Antibody Fv design against UPF0102 protein KC909_00505

A surface that mixes acidic, basic and hydrophobic side chains asks a binder to cover the greasy parts while leaving no charge stranded or facing its like. That was the problem at this site, a helix and neighbouring strands of UPF0102 protein KC909_00505 from Candidatus Dojkabacteria bacterium. All structures and binding effects here were predicted from modelled interfaces, and none was measured.

Target sequence: MNSREKGYKAESFAQEYLEHKGYKILEKNYCIRGGEIDIIAEVEKEIVFVEVKSLANEDTISLEETVTEKKTKSLIRASKHWLKTQNFDNIDWRIDFIGLILDNGKIKKLKHLQNAIY

Starting Fv: VH: QVQLVQSGAEVKKPGSSVKVSCKASGGSSNIFSVSWVRQAPGQGLEWMGGILIFLGDTNYAQKFQGRVTITADESTSTAYMELSSLRSEDTAVYYCARDPREPDPESGRYINALAIWGQGTTVTVSS VL: QSALTQPASVSASPGQSITISCTGTSSEVRNIKYVSWYQQHPGKAPKLLIFDVSYRLSGVSHRFSGSKSGNTASLTISGLQAEDEADYYCASKAKGPGQVFGTGTKVTVL

The two are predicted to dock like this:
Amino acid sequence: MNSREKGYKAESFAQEYLEHKGYKILEKNYCIRGGEIDIIAEVEKEIVFVEVKSLANEDTISLEETVTEKKTKSLIRASKHWLKTQNFDNIDWRIDFIGLILDNGKIKKLKHLQNAIY
Amino acid sequence: QVQLVQSGAEVKKPGSSVKVSCKASGGSSNIFSVSWVRQAPGQGLEWMGGILIFLGDTNYAQKFQGRVTITADESTSTAYMELSSLRSEDTAVYYCARDPREPDPESGRYINALAIWGQGTTVTVSS
Amino acid sequence: QSALTQPASVSASPGQSITISCTGTSSEVRNIKYVSWYQQHPGKAPKLLIFDVSYRLSGVSHRFSGSKSGNTASLTISGLQAEDEADYYCASKAKGPGQVFGTGTKVTVL
Repeated sequence: MNSREKGYKAESFAQEYLEHKGYKILEKNYCIRGGEIDIIAEVEKEIVFVEVKSLANEDTISLEETVTEKKTKSLIRASKHWLKTQNFDNIDWRIDFIGLILDNGKIKKLKHLQNAIY
Repeated sequence: QVQLVQSGAEVKKPGSSVKVSCKASGGSSNIFSVSWVRQAPGQGLEWMGGILIFLGDTNYAQKFQGRVTITADESTSTAYMELSSLRSEDTAVYYCARDPREPDPESGRYINALAIWGQGTTVTVSS
Repeated sequence: QSALTQPASVSASPGQSITISCTGTSSEVRNIKYVSWYQQHPGKAPKLLIFDVSYRLSGVSHRFSGSKSGNTASLTISGLQAEDEADYYCASKAKGPGQVFGTGTKVTVL
């Protein structure tokens, strides 16, 4: 499975995981000039922007090593832009990270770090 | 489109257990989650619990905690709901259901609701 | 008790409009924009009509509409027809990963 296929599978698994945990999926693959958000969801009146990554190995790559400072700025920009398009002033929001390890198209491990990107 | 096909009706005695299956077919072979909902005769709908099949992660309604066990077999895309220590009050139709994966074609919005339902499994508990 | 309350029954004549209310507590209504509506005929599985308060599922008659005001969501059936005689349930996500169904409303077409 190539990197693009792993990415699409990872987002699909992340969507199902979030729905199972009680999140409402609002939008996927939101793109603007200078940023993109993989999943936008809501739980308990909080908007949650989600970065999803396929991880190569559970033992060798920390989640902090997979999200750079540049990517963090890009995520914040896209998140704020989406909120503005919805006229969501003064709504609680956060950015979460979901990392998945895939083995031949099957999930080996899922990590969900809430409010991990700020 | 995904279809959910459930096992057949069951007649059980009080104190026994019942295990209902829900097999997903059609659409993607990676069917990921189902919820279980029951409805006693003349009564409303009641959510029992759900499972995320590919992780085996479960959630149960507090009312059923300790009596319901939801499991799955990812290789067959089948979920199971087992209810133990049956009482006459457990006589009901048991449904599996899930949200669809794809957005609604006309609105383009993701459907955060149970749009896909199994046909239901009648469980009768009588002595 | 369910956290989402509906009237037990509503009746009207063919061609009339009816409205079914679904009222929750403050904690339940913070998810009110995700309220869904289901129709259930006797012996059948529920059928989703409306999701996210007001969006009709593709293929559902435009006679069904949803709205909200404050802590109350509403389903309106206009041009009532015999086949609309059924039970109707609202639903919302609970706090956490569950669904909460409303108490149900039996619609009778006179």

Heavy- and light-chain residues carry the prefixes H: and L:, while target residues have none; numbering is sequential along each chain. Each mutant was made from, and compared with, the best design so far.

The first mutant combined H:F54L in CDR-H2 with L:V29G in CDR-L1. The phenylalanine had rested on F13 and I107, while the valine had no lasting target contact. Predicted affinity decreased sharply, and no reliable binding mode emerged. Leucine may have covered the hydrophobic patch poorly, or glycine may have loosened its loop.

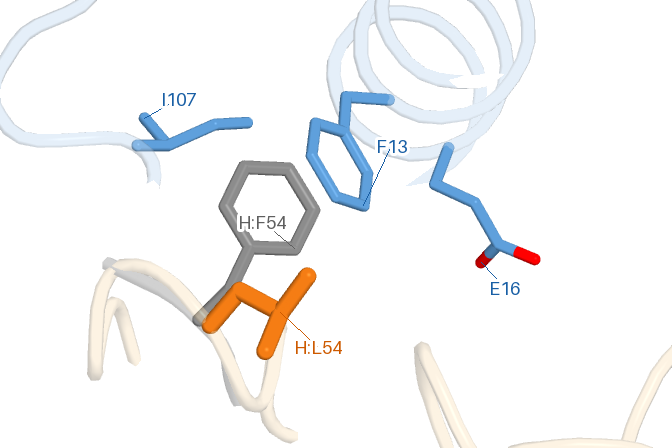
H:F54L near F13, E16 and I107, with the old side chain gray, the new one orange and target residues blue. Here and below, any dashes link polar atoms that lie close in one sampled model; the discussion ignores those that don't recur across predictions.

L:Y34E replaced a CDR-L1 tyrosine that lay against K24 and E42 and hydrogen-bonded to E42. The mutant was predicted to bind far worse and could not be placed with confidence. The mutation probably traded a hydrogen-bond donor for a charge that repelled E42.

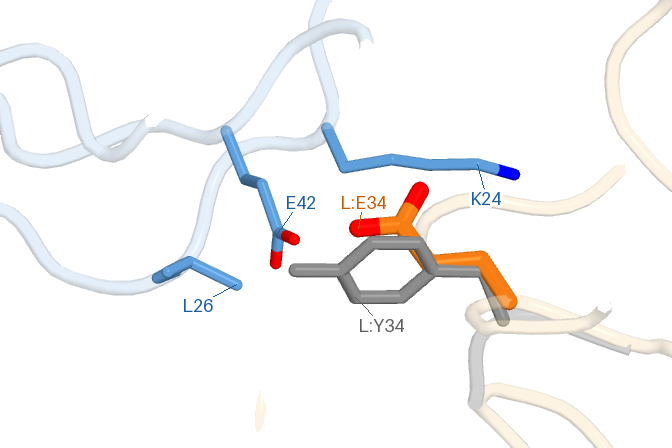
L:Y34E overlaid on the earlier pose, with K24, L26 and E42.

H:L52N changed a CDR-H2 leucine nestled against E16, Y17 and H20 on the helix. Predicted affinity fell steeply, leaving the pose uncertain. Although these neighbours have polar tips, their rings and aliphatic carbons probably suited leucine better than an amide.

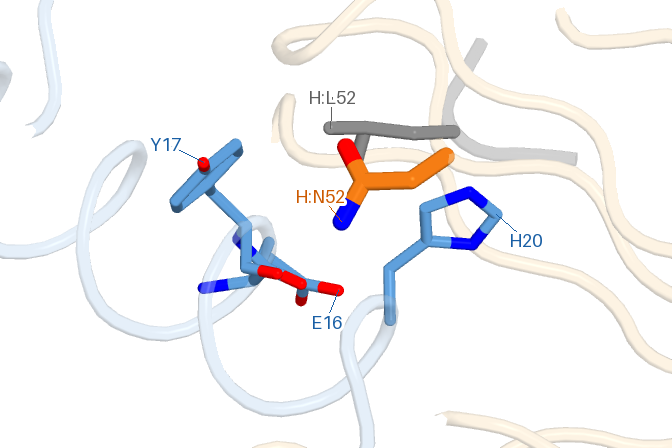
H:L52N overlaid on the earlier pose, with E16, Y17 and H20.

H:L52E altered the same leucine, together with L:K33G, which removed a CDR-L1 salt bridge to E42. This pair was predicted to bind much worse, with no dependable pose. A carboxylate near E16 and the missing salt bridge were both plausible causes.

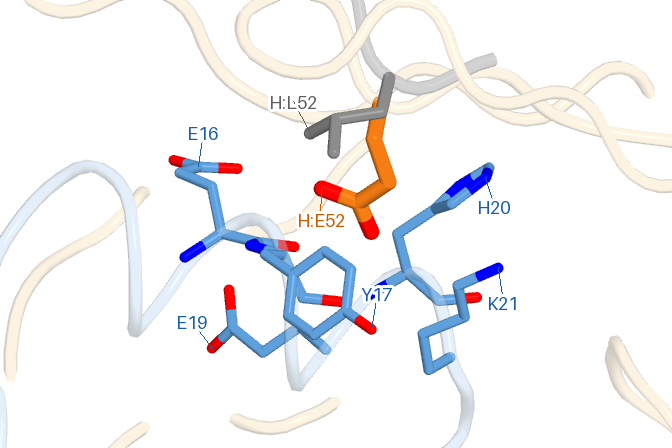
H:L52E overlaid on the earlier pose, with E16, Y17, E19, H20 and K21.

In CDR-H3, H:R101Y replaced an arginine that formed a salt bridge with E16 and a backbone hydrogen bond to Q15. Predicted affinity decreased, and the model settled on no clear pose. A bulky, rigid ring may have fitted badly against this polar stretch of helix.

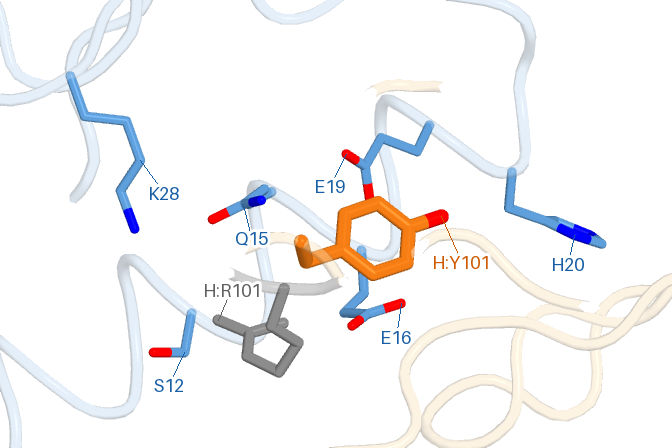
H:R101Y overlaid on the earlier pose, with nearby residues including S12, Q15 and E16.

L:K93R and L:G98A came together in CDR-L3, where the lysine grazed E19, G22 and Y23 and the glycine made no consistent contact. The mutant was predicted to bind better, and both mutations were carried forward. Arginine only brushed E19 and G22, and alanine found no partner, so the contacts neither explained the gain nor singled out one mutation.

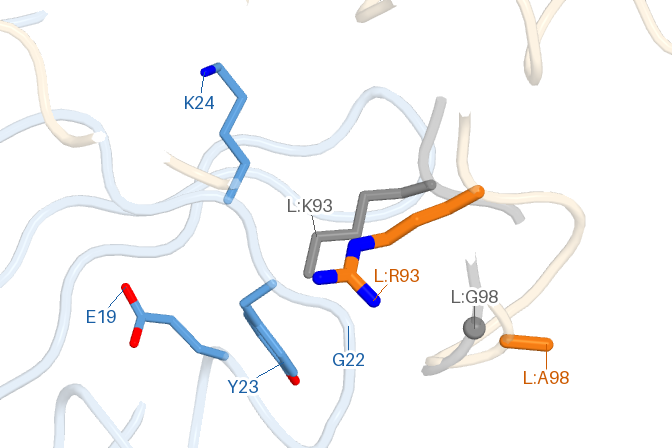
L:K93R and L:G98A, with E19, G22, Y23 and K24.

H:R101Q revisited the arginine that paired with E16 and held Q15 through its backbone. Predicted affinity increased, and the mutation was kept. Glutamine retained the Q15 bond, hydrogen-bonded to E16, and lay against S12 while bonding to its backbone. Taken with the tyrosine result, this suggested that a slim, flexible hydrogen-bonding side chain mattered more than positive charge.

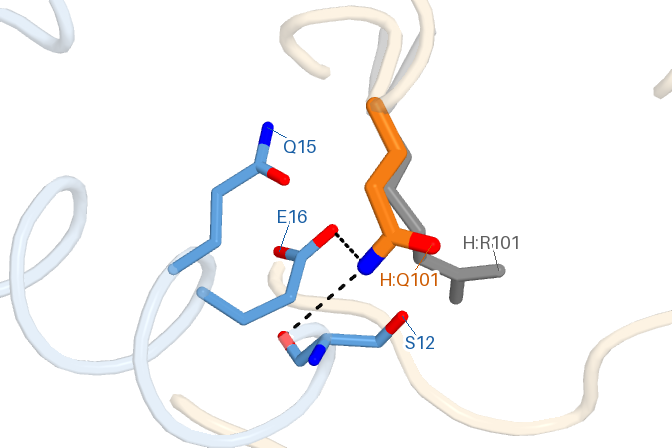
H:R101Q with S12, Q15 and E16.

H:I31V trimmed a CDR-H1 isoleucine that in the best design so far touched K9, S12, F13 and E16. Predicted affinity was essentially unchanged, and the mutation was not kept. Valine made no persistent contact, while L:P97 gained packing on K21. The isoleucine's contacts were apparently dispensable or offset.

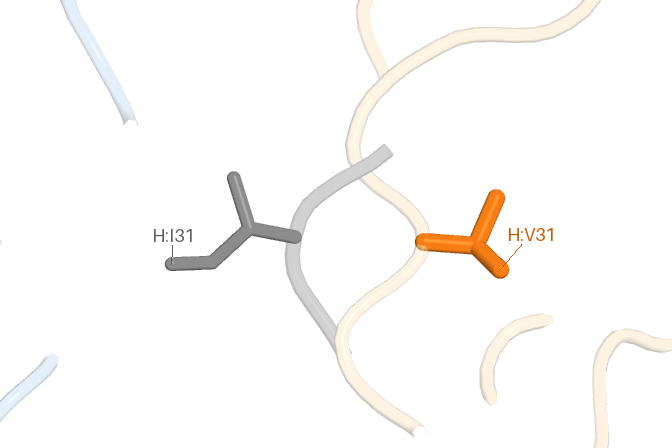
H:I31V, with the earlier binder overlaid on the new pose and no target residue close enough to show.

H:I51R put arginine at a CDR-H2 position that only skimmed H20. The mutant was predicted to bind far worse. Arginine also just skimmed H20; elsewhere, H:F32 replaced H:I31 against F13 and E16, and L:P97 settled on H20. These contacts offered no clear explanation, though a charge at this usually inward-facing position may have disturbed the loop.

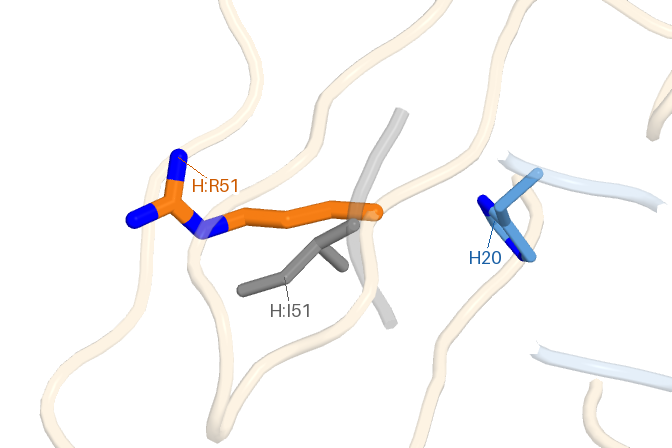
H:I51R beside H20.

H:F54I changed the phenylalanine on F13 and I107, this time alone. A large decrease in predicted affinity followed, with no trustworthy pose. Since the leucine mutant had also fared poorly, the patch seemed to need a broad aromatic ring, beyond mere hydrophobicity.

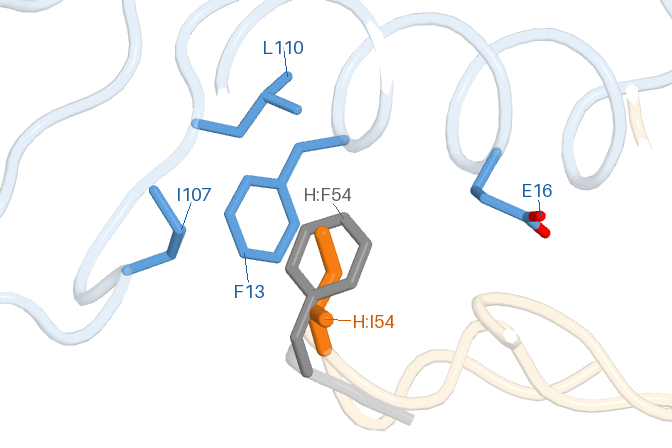
H:F54I overlaid on the earlier pose, with F13, E16, I107 and L110.

H:D57S shortened a CDR-H2 aspartate that formed a salt bridge with K21 and held H20 through packing and both backbone and side-chain hydrogen bonds. The mutant was predicted to bind much worse, and its placement was uncertain. Serine presumably lacked the charge and reach to engage both residues.

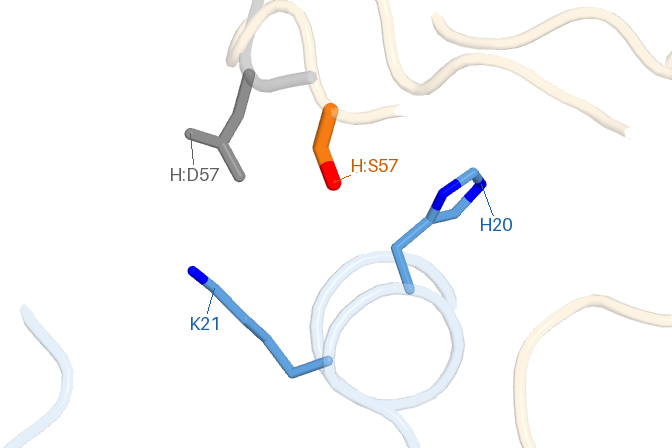
H:D57S with H20 and K21.

L:P97T replaced a CDR-L3 proline in glancing contact with H20, K21 and G22. Predicted affinity dropped greatly, and no convincing pose remained. Such light contacts hardly accounted for the loss; proline may have been holding the loop in shape.

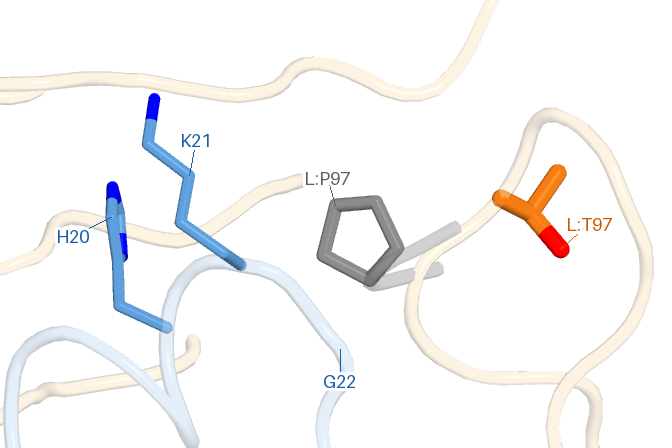
L:P97T overlaid on the earlier pose, with H20, K21 and G22.

H:Y110F removed the hydroxyl from a CDR-H3 tyrosine lying across I25, E27 and K28. The mutant was predicted to bind far worse. Phenylalanine kept only K28, and H:F32 again displaced H:I31 on the helix. The hydroxyl may have helped seat the ring along this polar strand, although it had no modelled hydrogen bond to the target.

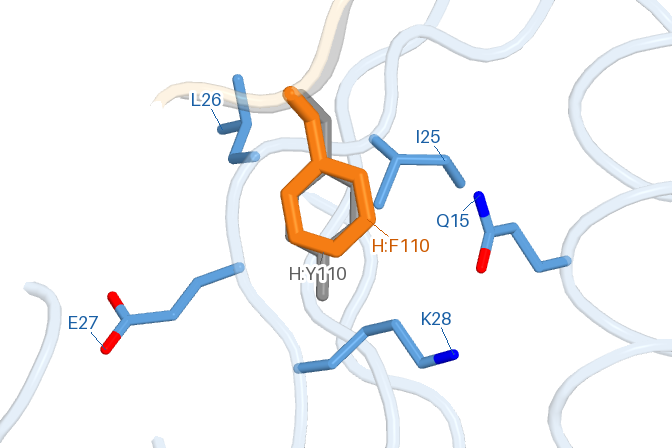
H:Y110F with nearby residues including I25, E27 and K28.

H:D99I replaced a CDR-H3 aspartate that sat close to the like-charged E19. Predicted affinity rose, and this became the best design so far. Isoleucine touched E19 only lightly, so relief of repulsion was the likely reason. H:Q101 also gained packing on Q15, and H:F32 took over from H:I31, although that switch had accompanied losses too.

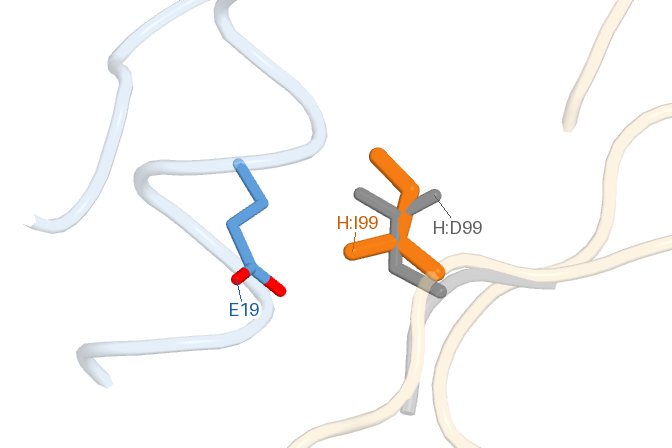
H:D99I beside E19.

H:R98T removed a CDR-H3 salt bridge to E16. The mutant was predicted to bind much worse. Threonine made no stable target contact and the Fv adopted a different pose, suggesting that the charge pair had anchored its orientation.

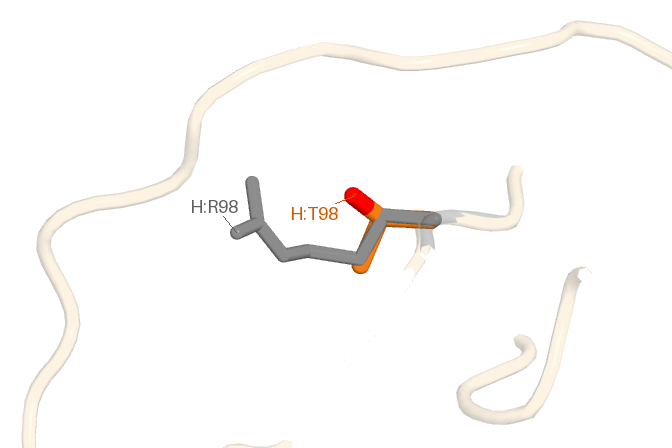
H:R98T, with the earlier binder overlaid on the new pose and no target residue near enough to show.

H:I31V was next paired with H:F32Y in CDR-H1. By then the isoleucine had no regular contact, and the phenylalanine lay on F13 and E16. Predicted affinity increased, and both mutations were retained. Tyrosine kept those contacts and added S12 and a backbone hydrogen bond to E16, which valine just brushed. H:N59 gained a bond to the H20 backbone, while H:Q101 and L:P97 lost packing on Q15 and H20, respectively. Tyrosine was the likelier contributor, since H:I31V alone had been neutral, albeit in an earlier background.

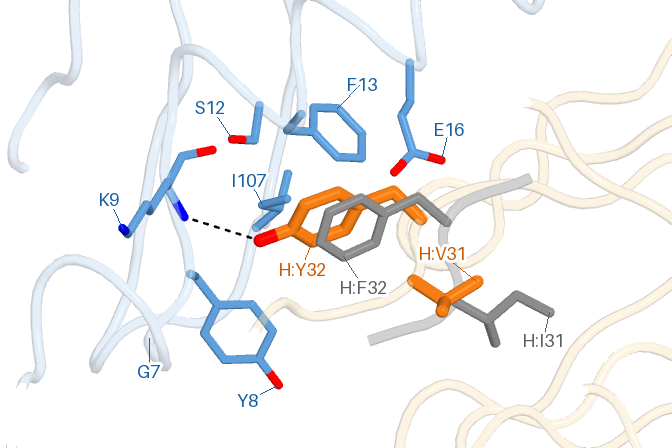
H:F32Y and H:I31V, with nearby residues including S12, F13 and E16.

H:S33R and H:Y110Q changed the CDR-H1 serine hydrogen-bonded to E16 and the tyrosine spanning I25, E27 and K28. The pair was predicted to bind worse and was dropped. Arginine formed salt bridges with E16 and E19 and reached H20, but glutamine packed only against I25, and H:Y32 lost S12. Reduced strand coverage, also seen with H:Y110F, may have outweighed the new contacts, though neither mutation was tested alone.

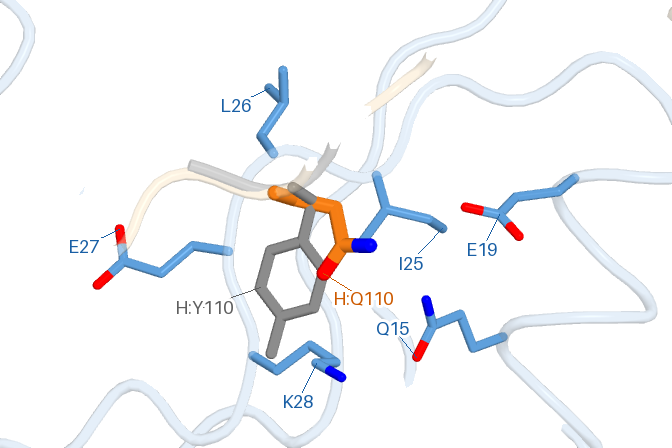
H:Y110Q with nearby residues including I25, E27 and K28.

The best design overall carried H:I31V, H:F32Y, H:D99I, H:R101Q, L:K93R and L:G98A. It was predicted to bind far better than the starting Fv, with a confidently modelled interface.

Final Fv: VH: QVQLVQSGAEVKKPGSSVKVSCKASGGSSNVYSVSWVRQAPGQGLEWMGGILIFLGDTNYAQKFQGRVTITADESTSTAYMELSSLRSEDTAVYYCARIPQEPDPESGRYINALAIWGQGTTVTVSS VL: QSALTQPASVSASPGQSITISCTGTSSEVRNIKYVSWYQQHPGKAPKLLIFDVSYRLSGVSHRFSGSKSGNTASLTISGLQAEDEADYYCASRAKGPAQVFGTGTKVTVL

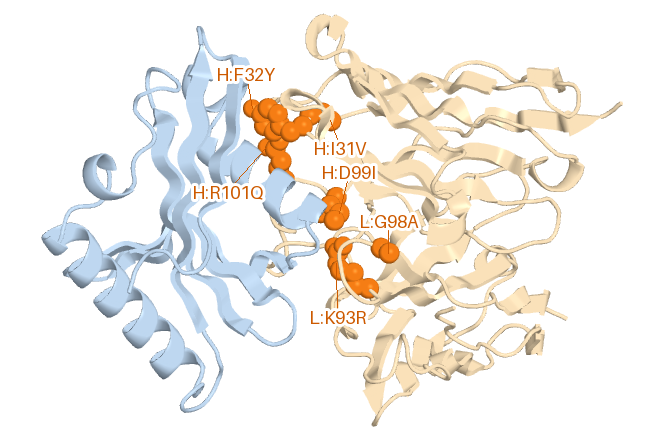
The final complex, with the target pale blue, the binder pale orange and side chains that differ from the start as orange spheres.

The predictions favored a binder that surrounded E16 with partners: arginine at H:98, glutamine at H:101, and hydrogen bonds from H:Y32 and H:S33. They favored an aromatic ring at H:54 over F13 and I107, leucine at H:52 against Y17 and H20, and aspartate at H:57 for H20 and K21. Along the strands, they preferred tyrosine at H:110 across I25, E27 and K28, and at L:34 beside K24 and E42. They argued against acids facing E19 or E42, polar replacements at H:52 and a bulky ring at H:101. Even H:I51 and L:P97, which made little contact, were predicted to be better left in place.